# Designing a nanobody against a phosphoserine phosphatase

How can a binder grip a surface where charged side chains and exposed backbone lie among aromatic and aliphatic groups? It must cover the greasy parts while offering partners to the polar groups it takes away from water. This site on a phosphoserine phosphatase of the haloacid dehalogenase family poses that problem. All structures and outcomes here are computed predictions, without experimental support.

Target sequence: MNCGTTMNTFSTITKNANHFSEPLNACFLSGWQTPSQPIILSDFDGTISDLDVTDTLLQHFGMEGCEELEELWLAGKISSKECMSKQIALMRASLPQLNEVLDTITIDPYFIDLLNYTHRQKIAVKIVSDGLDYAIEYILKKYGIKDIPIYANHLLHDFNNGWRLTFPYANKTCVKGSGNCKCALVKQHQSQTNSILYVGDGASDFCVSNKVDVVFAKSKLINYCQDNNIAYHAIHGFDDVLKFLPKILQNTMDQSIAITLTD

Starting nanobody: QVQLVESGGALVQPGGSLRLSCAASGRTDNIKDMRWYRQAPGKEREWVAYIFLNPDYILYEDSVKGRFTISRDDARNTVYLQMNSLKPEDTAVYYCAAIVQDKDTNSLYWGQGTQVTVSS

The two are predicted to dock like this:
């Protein structure tokens, strides 16, 4: 009777369905409590959105010098944080011009179905991103999505159509860069819940992939998980997440329903 | 290289109905989604309804849910907005829009707009 153990073992979902087929009823009945719901953490760029927001904005509005900064970053002479900060400082656009470009960025519409489903299941969904808070909020609002927690870099509008970044979550959770920030956020949430499901697609998600209970991997993250023997579910979009998620929750829900019915 | 032409705007009484059309021409095979927006005098343009074209997915702004229906006719490359139970606050210029994807870039195309006036 290992009720908590099977829920907390990351590999149990992907390795051995027999753990979930065992008679867990007696365990839950002996200690009447509703099991903790998982939390979902998702990257934004390339995971929820179709395009990288920062790259798209810099393509339209970046002044001379942005390419040189990227070359310095690739050569290891500046950090990704410094590169992005200086590139945004070279961006010139009015707010309406910025919004017009943001209006061209689309999202996976099945993310909306995920939010509706998880809301009904009382599962929290949060965005963890190296991108721009204003831009993420603007894009999501255009699809009727609000009230989702976003952990991202803070974009500020200056005079004369200038822009700058601040990094509220680098100081709070990570000193050394975006990859460490996501790991610190995951660690913070591990103290609040029994399991974390992560959705990601790229290099910024590599650090997190072996620190969460379930990985939904797109694109480059698939190859990383394969190469590093990390259990994952391969996805092309949130419709695939929706296929896997009810089975994970159904095992927990079946245990909860059995407890409720014995009331 | 997509052209959008709206039609169907009119003056109607509260509680009435209208059907707007948006005909697309040009490179229509690259369209990701088609959209209706509206703009009331003195207000910002706001979204009304989206229809994603692959896979089919429809999204409505909260104030129009249950009253408005977006649909498409692929044979005519046309998207419709059926507006029922119209209210004075629905008075606006209605714009059709399309997102076209070409490789790793997106473009947003707009129609000219069609006036809807709901007045008693």
């Amino acid at each position: 009777m290992n009720c908590g153990t099977t829920m907390n073992t990351f590999s149990t979902i992907t390795k051995n369905a027999n753990h979930f087929s065992e008679p867990l009823n007696a365990c839950f009945l002996s200690g009447w409590q509703t099991p903790s719901q998982p939390i979902i953490l998702s990257d934004f760029d390339g995971t929820i959105s179709d395009l990288d927001v920062t790259d798209t904005l810099l393509q339209h509005f970046g002044m001379e010098g942005c390419e040189e900064l990227e070359e310095l970053w690739l050569a290891g002479k500046i950090s990704s944080k410094e590169c992005m900060s200086k590139q945004i400082a070279l961006m010139r656009a009015s707010l309406p011009q910025l919004n017009e470009v943001l209006d061209t960025i689309t999202i996976d519409p099945y993310f909306i179905d995920l939010l509706n489903y998880t809301h009904r299941q009382k599962i929290a969904v949060k965005i963890v991103s190296d991108g721009l808070d204003y831009a993420i909020e603007y894009i999501l609002k255009k699809y009727g999505i609000k009230d989702i927690p976003i952990y991202a870099n803070h974009l500020l509008h200056d005079f004369n159509n200038g822009w700058r970044l601040t990094f509220p979550y680098a100081n709070k959770t990570c000193v050394k860069g975006s990859g460490n920030c996501k790991c610190a956020l995951v660690k913070q949430h591990q103290s609040q819940t029994n399991s974390i499901l992560y959705v990601g697609d790229g290099a910024s998600d590599f650090c997190v992939s072996n620190k969460v209970d379930v990985v939904f991997a797109k694109s480059k993250l698939i190859n990383y998980c394969q190469d590093n023997n990390i259990a994952y579910h391969a996805i092309h979009g949130f419709d695939d997440v929706l296929k896997f998620l009810p089975k994970i929750l159904q095992n927990t829900m079946d245990q909860s329903i059995a407890i409720t019915l014995t009331d | 290289q997509v052209q959008l032409v709206e039609s169907g705007g009119a003056l109607v009484q509260p509680g009435g109905s209208l059907r707007l059309s948006c005909a697309a021409s040009g490179r229509t095979d690259n369209i990701k989604d088609m959209r209706w927006y509206r703009q009331a005098p003195g207000k910002e343009r706001e979204w009304v309804a989206y229809i994603f074209l692959n896979p089919d997915y429809i999204l409505y702004e909260d104030s129009v849910k249950g009253r408005f229906t977006i649909s498409r006719d692929d044979a005519r490359n046309t998207v419709y907005l059926q507006m029922n139970s119209l209210k004075p606050e629905d008075t606006a210029v209605y714009y059709c829009a399309a997102i076209v994807q070409d490789k790793d870039t997106n473009s947003l195309y707009w129609g000219q707009g069609t006036q809807v006036t709901v007045s008693s």

Numbering is sequential along each chain, with no antibody scheme. Each design alters the parent, the best nanobody so far, which stays unless a design beats it.

1. Does changing aspartate 102 to glutamate hold the target more firmly than the parent does? No, predicted binding is far weaker. Asp102, in CDR3, has no stable target contact, yet the variant finds no reliable binding position. The contacts do not explain this.

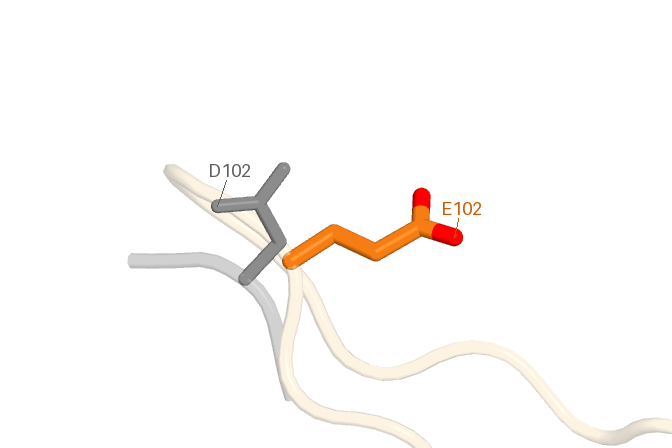
Aspartate 102 (gray) to glutamate (orange), laid onto the parent's pose, with no target residue (blue in close-ups) near enough to draw. Dashes in these pictures mark polar contacts in a single prediction; the text follows the consensus of the predictions, so the two can differ.

2. Is phenylalanine 52 to tryptophan, with serine 107 to tyrosine, beneficial, detrimental or neutral? It is predicted to be beneficial, and both substitutions carry forward. In CDR2, Trp52 still rests against target Pro109 and Tyr143 and adds a hydrogen bond to the target's Ile107 backbone, something phenylalanine's ring cannot offer. In CDR3, Ser107 grazes target Thr104 while Tyr107 makes no lasting contact, so tryptophan seems the likelier contributor, though neither is tested alone.

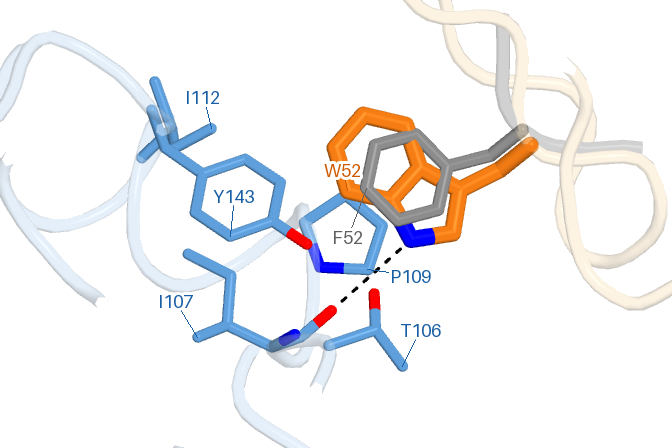
Phenylalanine 52 to tryptophan, with target Ile107, Pro109 and Tyr143.

3. What happens with tryptophan 52 to leucine and tyrosine 57 to glycine? Binding probably deteriorates sharply, and no dependable pose emerges. The parent's Tyr57, also in CDR2, covers target Pro109, Tyr110 and Asp113 and hydrogen-bonds to that aspartate. Removing both rings plausibly leaves this patch uncovered.

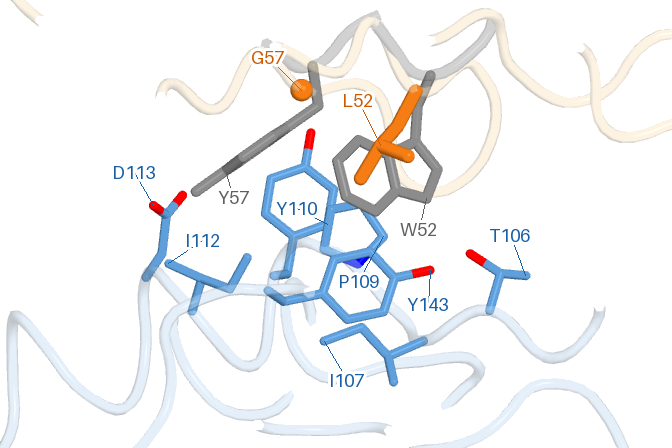
Tryptophan 52 to leucine and tyrosine 57 to glycine on the parent's pose, with target Pro109, Tyr110 and Tyr143.

4. What follows from tryptophan 52 to methionine and tyrosine 57 to arginine? Modelled binding becomes much weaker. Met52 keeps the packing but loses the backbone hydrogen bond, while Arg57 forms a salt bridge with target Asp113 but leaves Tyr110. Flexible chains apparently replace these rings poorly, despite new hydrogen bonds elsewhere.

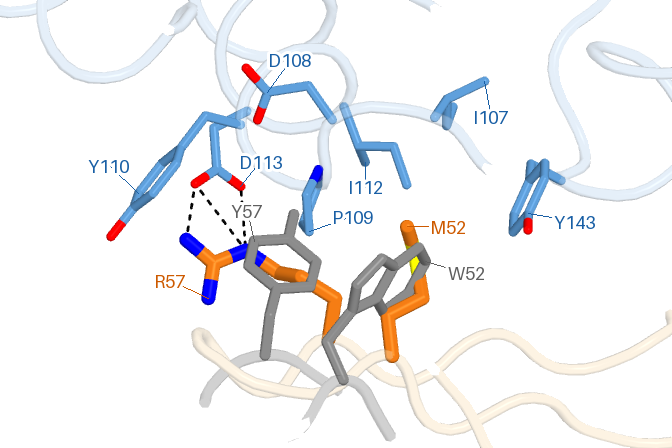
Tryptophan 52 to methionine and tyrosine 57 to arginine, with target Pro109, Tyr110 and Asp113.

5. Do tyrosine 50 to threonine and tyrosine 57 to tryptophan tighten the grip? No, the computed grip is far looser, with no trustworthy placement. In the parent's CDR2, Tyr50 lies against target Tyr143 and hydrogen-bonds to the Lys142 backbone. Threonine may fall short of both, and tryptophan may not reproduce Tyr57's bond to target Asp113.

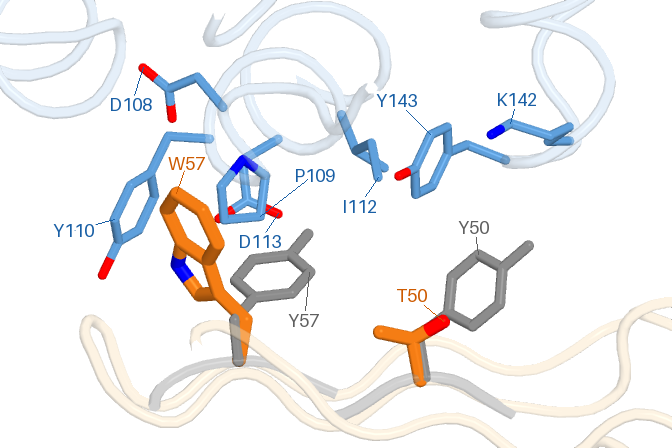
Tyrosine 50 to threonine and tyrosine 57 to tryptophan on the parent's pose, with target Asp113, Lys142 and Tyr143.

6. Would you call leucine 108 to valine helpful, harmful or neutral? The prediction is harmful. This CDR3 side chain shifts its contact from target Asp103 to Thr104. The shorter, beta-branched valine may fit less well, even though binder Arg35 gains a hydrogen bond to the target's Asp103 backbone.

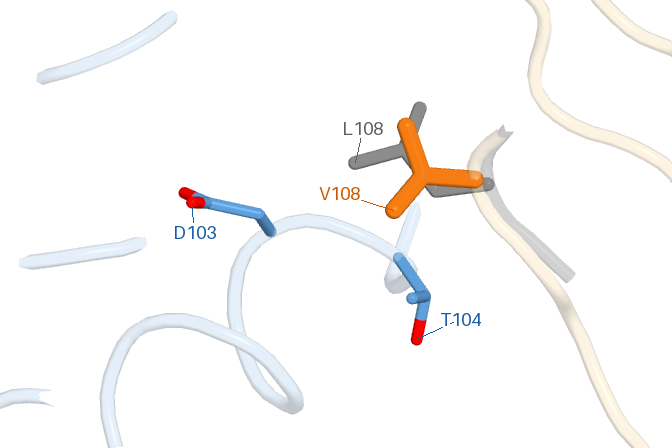
Leucine 108 to valine, with target Asp103 and Thr104.

7. How does binding respond to leucine 59 to valine and asparagine 106 to serine? It probably falls steeply. In CDR2, Leu59 sits against target Ile112 and Tyr143, whereas valine only brushes Ile112. In CDR3, Asn106 touches target Leu51 and Thr104 and hydrogen-bonds to Asp50 and the Thr104 backbone; serine keeps only the Thr104 packing. Both replacements appear too short.

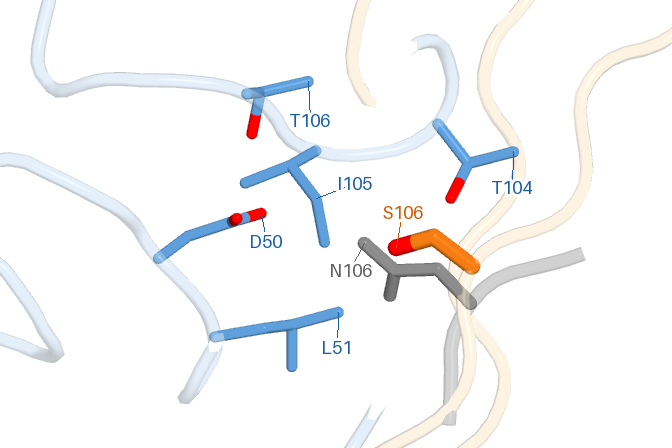
Asparagine 106 to serine, with target Asp50, Leu51 and Thr104.

8. What is the consequence of aspartate 33 to asparagine and tyrosine 57 to proline? Predicted binding becomes far weaker, and the pose is uncertain. Asp33, in CDR1, hydrogen-bonds to target Thr106 in the parent. Asparagine removes its charge, while proline discards Tyr57's aromatic ring and hydroxyl and may distort CDR2.

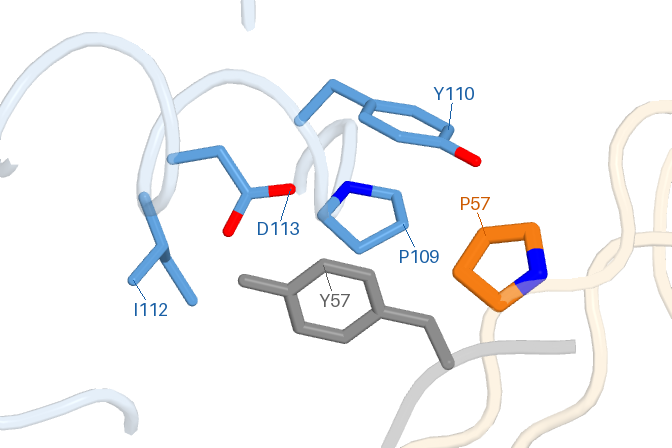
Tyrosine 57 to proline, with target Pro109, Tyr110 and Asp113.

9. Is the target held more firmly after tryptophan 52 to asparagine and glutamine 101 to tyrosine? No, much less firmly in the model. Asn52 retains only target Pro109, and in CDR3, Tyr101 loses glutamine's faint touch on target Asp50 and Leu51. Binder Tyr50 also loses its backbone bond and Tyr57 leaves target Tyr110, suggesting that tryptophan helps seat its neighbours.

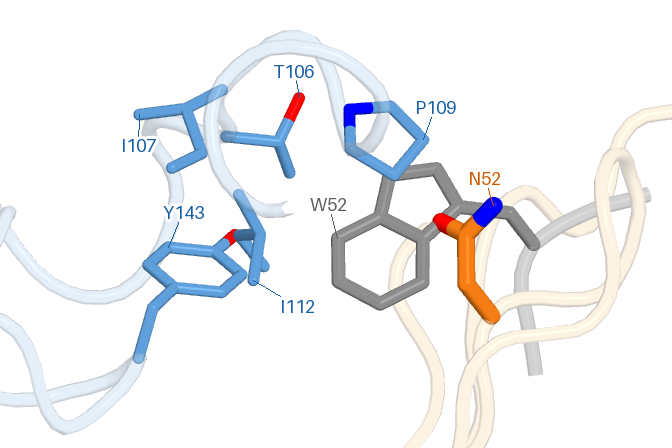
Tryptophan 52 to asparagine, with target Ile107, Pro109 and Tyr143.

10. Is tyrosine 57 to methionine, with leucine 108 to lysine, a gain, a loss or neither? It is a large predicted loss. Met57 still meets target Pro109 and Tyr110 but gives up Asp113. Lys108 trades leucine's packing for salt bridges with target Glu100 and Asp103, which may earn little if exposed to water.

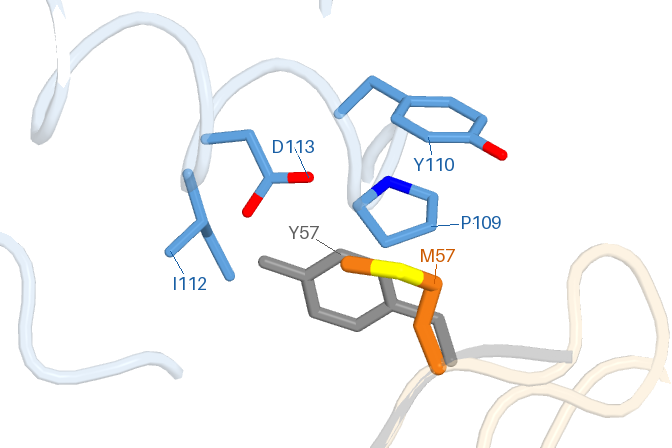
Tyrosine 57 to methionine, with target Pro109, Tyr110 and Asp113.

11. What happens when the binder carries tryptophan 52 to valine and asparagine 106 to valine? Binding probably worsens greatly, and no convincing complex forms. Both parent residues hydrogen-bond to the target's backbone, which valine's small nonpolar side chain cannot do, so two anchors may vanish together.

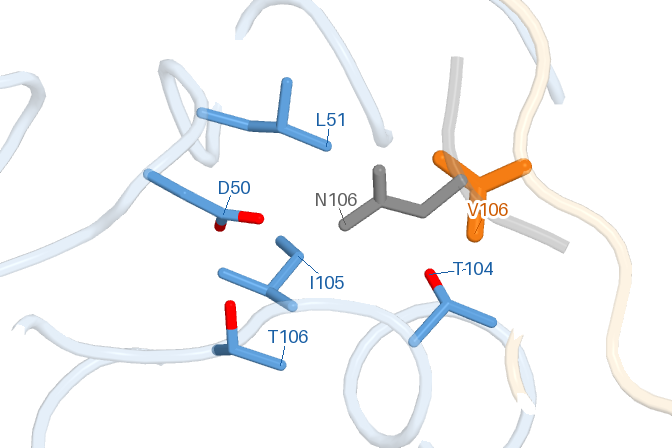
Asparagine 106 to valine, with target Asp50, Leu51 and Thr104.

12. What effect does threonine 105 to leucine have? Computed binding becomes stronger, and this design becomes the parent. Thr105, in CDR3, has no persistent contact, but leucine reaches target Gln59 and His60. Even polar residues offer carbon surfaces to cover, and the added packing seems to outweigh binder Leu108's loosened contact with target Asp103.

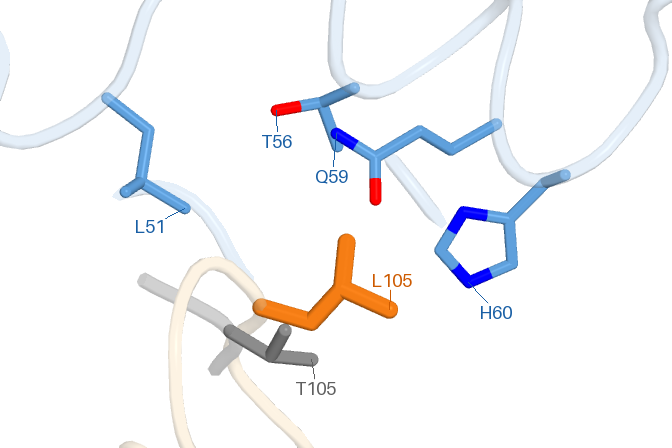
Threonine 105 to leucine, with target Gln59 and His60.

13. Do lysine 32 to glutamate and proline 55 to tyrosine give a firmer hold? No, the expected hold is far weaker, without a settled pose. Lys32, in CDR1, forms a salt bridge with target Asp50, which glutamate would likely repel. In CDR2, tyrosine may crowd the spot where Pro55 meets target Pro109 and Tyr110.

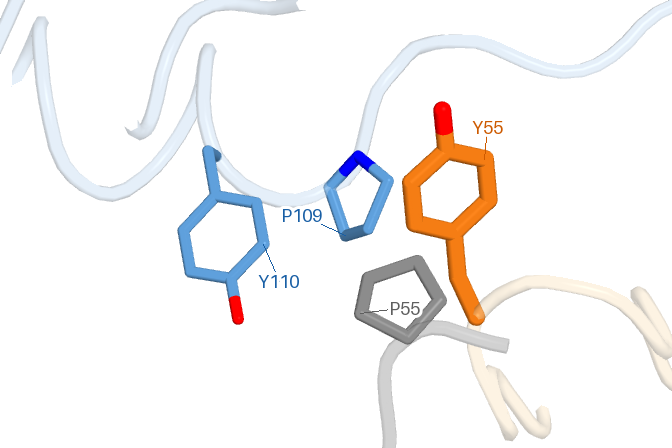
Proline 55 to tyrosine, with target Pro109 and Tyr110.

14. Is tryptophan 52 to phenylalanine, with leucine 108 to arginine, beneficial, detrimental or neutral? It is predicted to be strongly detrimental. Phe52 keeps target Pro109 but loses Ile107 and Tyr143, while Arg108 turns a glancing contact into a salt bridge with target Asp103. Binder Arg35 and Tyr50 lose hydrogen bonds too. The starting design has those bonds alongside Phe52, so arginine may share the blame.

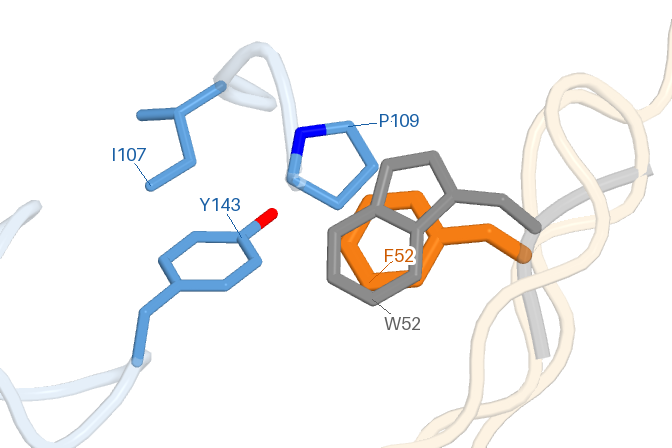
Tryptophan 52 to phenylalanine, with target Ile107, Pro109 and Tyr143.

15. What becomes of binding with aspartate 33 to glutamate and proline 55 to serine? It probably improves, and both substitutions are kept. Asp33 only skims target Thr106 in this parent; the longer glutamate hydrogen-bonds to both Thr106 and Tyr143. Ser55 eases away from target Pro109 and Tyr110. Binder Arg35 and Trp52 gain hydrogen bonds, while Ile99 leaves target Thr106. The richer polar network may explain the gain, but neither substitution is isolated.

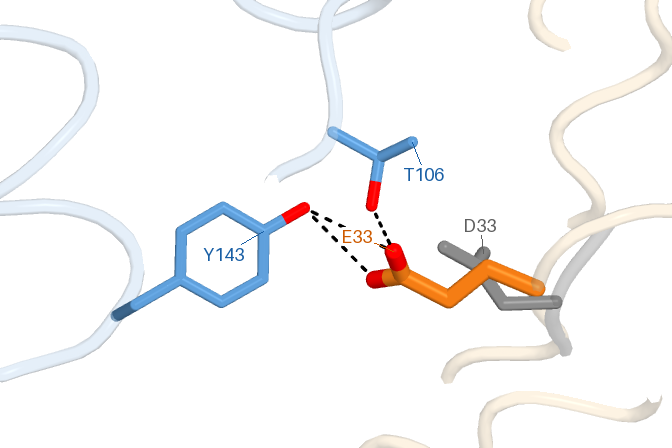
Aspartate 33 to glutamate, with target Thr106 and Tyr143.

16. What results from lysine 32 to histidine and asparagine 106 to arginine? Modelled binding becomes far weaker, with no reliable arrangement. Both parent residues engage target Asp50. Mostly neutral histidine probably forfeits the salt bridge, and arginine may be too long to copy asparagine's hydrogen bonds.

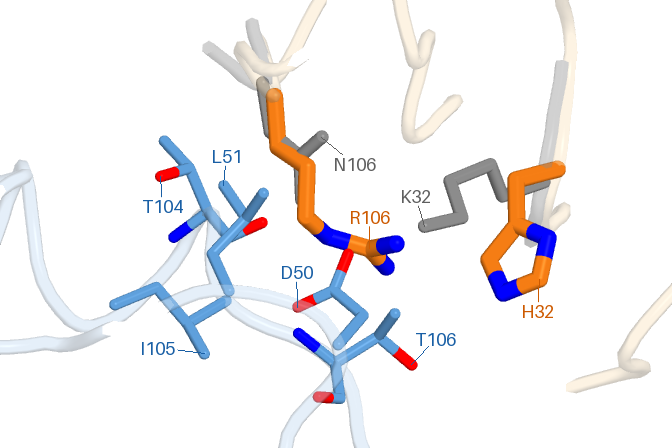
Lysine 32 to histidine and asparagine 106 to arginine on the parent's pose, with target Asp50, Leu51 and Thr104.

The best overall is design 15, carrying Glu33, Trp52, Ser55, Leu105 and Tyr107. Its interface is confidently modelled, and its predicted binding is far better than the starting nanobody's.

Final sequence: QVQLVESGGALVQPGGSLRLSCAASGRTDNIKEMRWYRQAPGKEREWVAYIWLNSDYILYEDSVKGRFTISRDDARNTVYLQMNSLKPEDTAVYYCAAIVQDKDLNYLYWGQGTQVTVSS

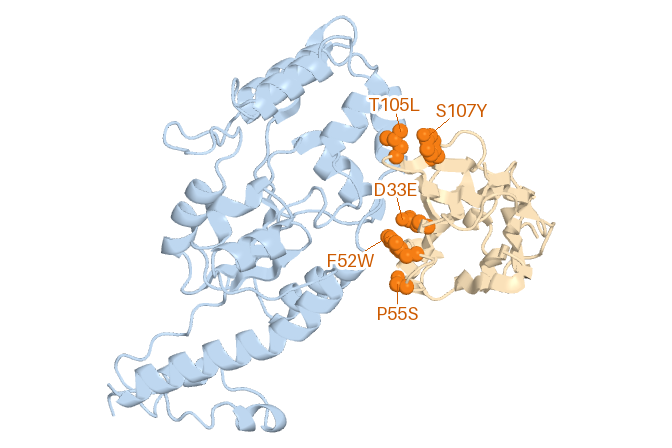
The final complex, with the target pale blue, the binder pale orange and side chains that differ from the start as orange spheres.

What does this target want? The predictions favor an aromatic CDR2 whose rings both pack and donate hydrogen bonds: Tyr50 to the target's Lys142 backbone, Trp52 to its Ile107 backbone, and Tyr57 to its Asp113, with binder Leu59 packing alongside. Around that core, they favor positive Lys32 and compact, polar Asn106 facing target Asp50, Glu33 reaching target Thr106 and Tyr143, and hydrophobic Leu105 against target Gln59 and His60.

They disfavor replacing those rings, disturbing the partners of target Asp50, or trading packing and hydrogen bonds for new salt bridges, although these lessons come from paired substitutions. Single substitutions also argue against valine at binder position 108 and glutamate at 102, where even a conservative change without direct contacts proves costly in the model.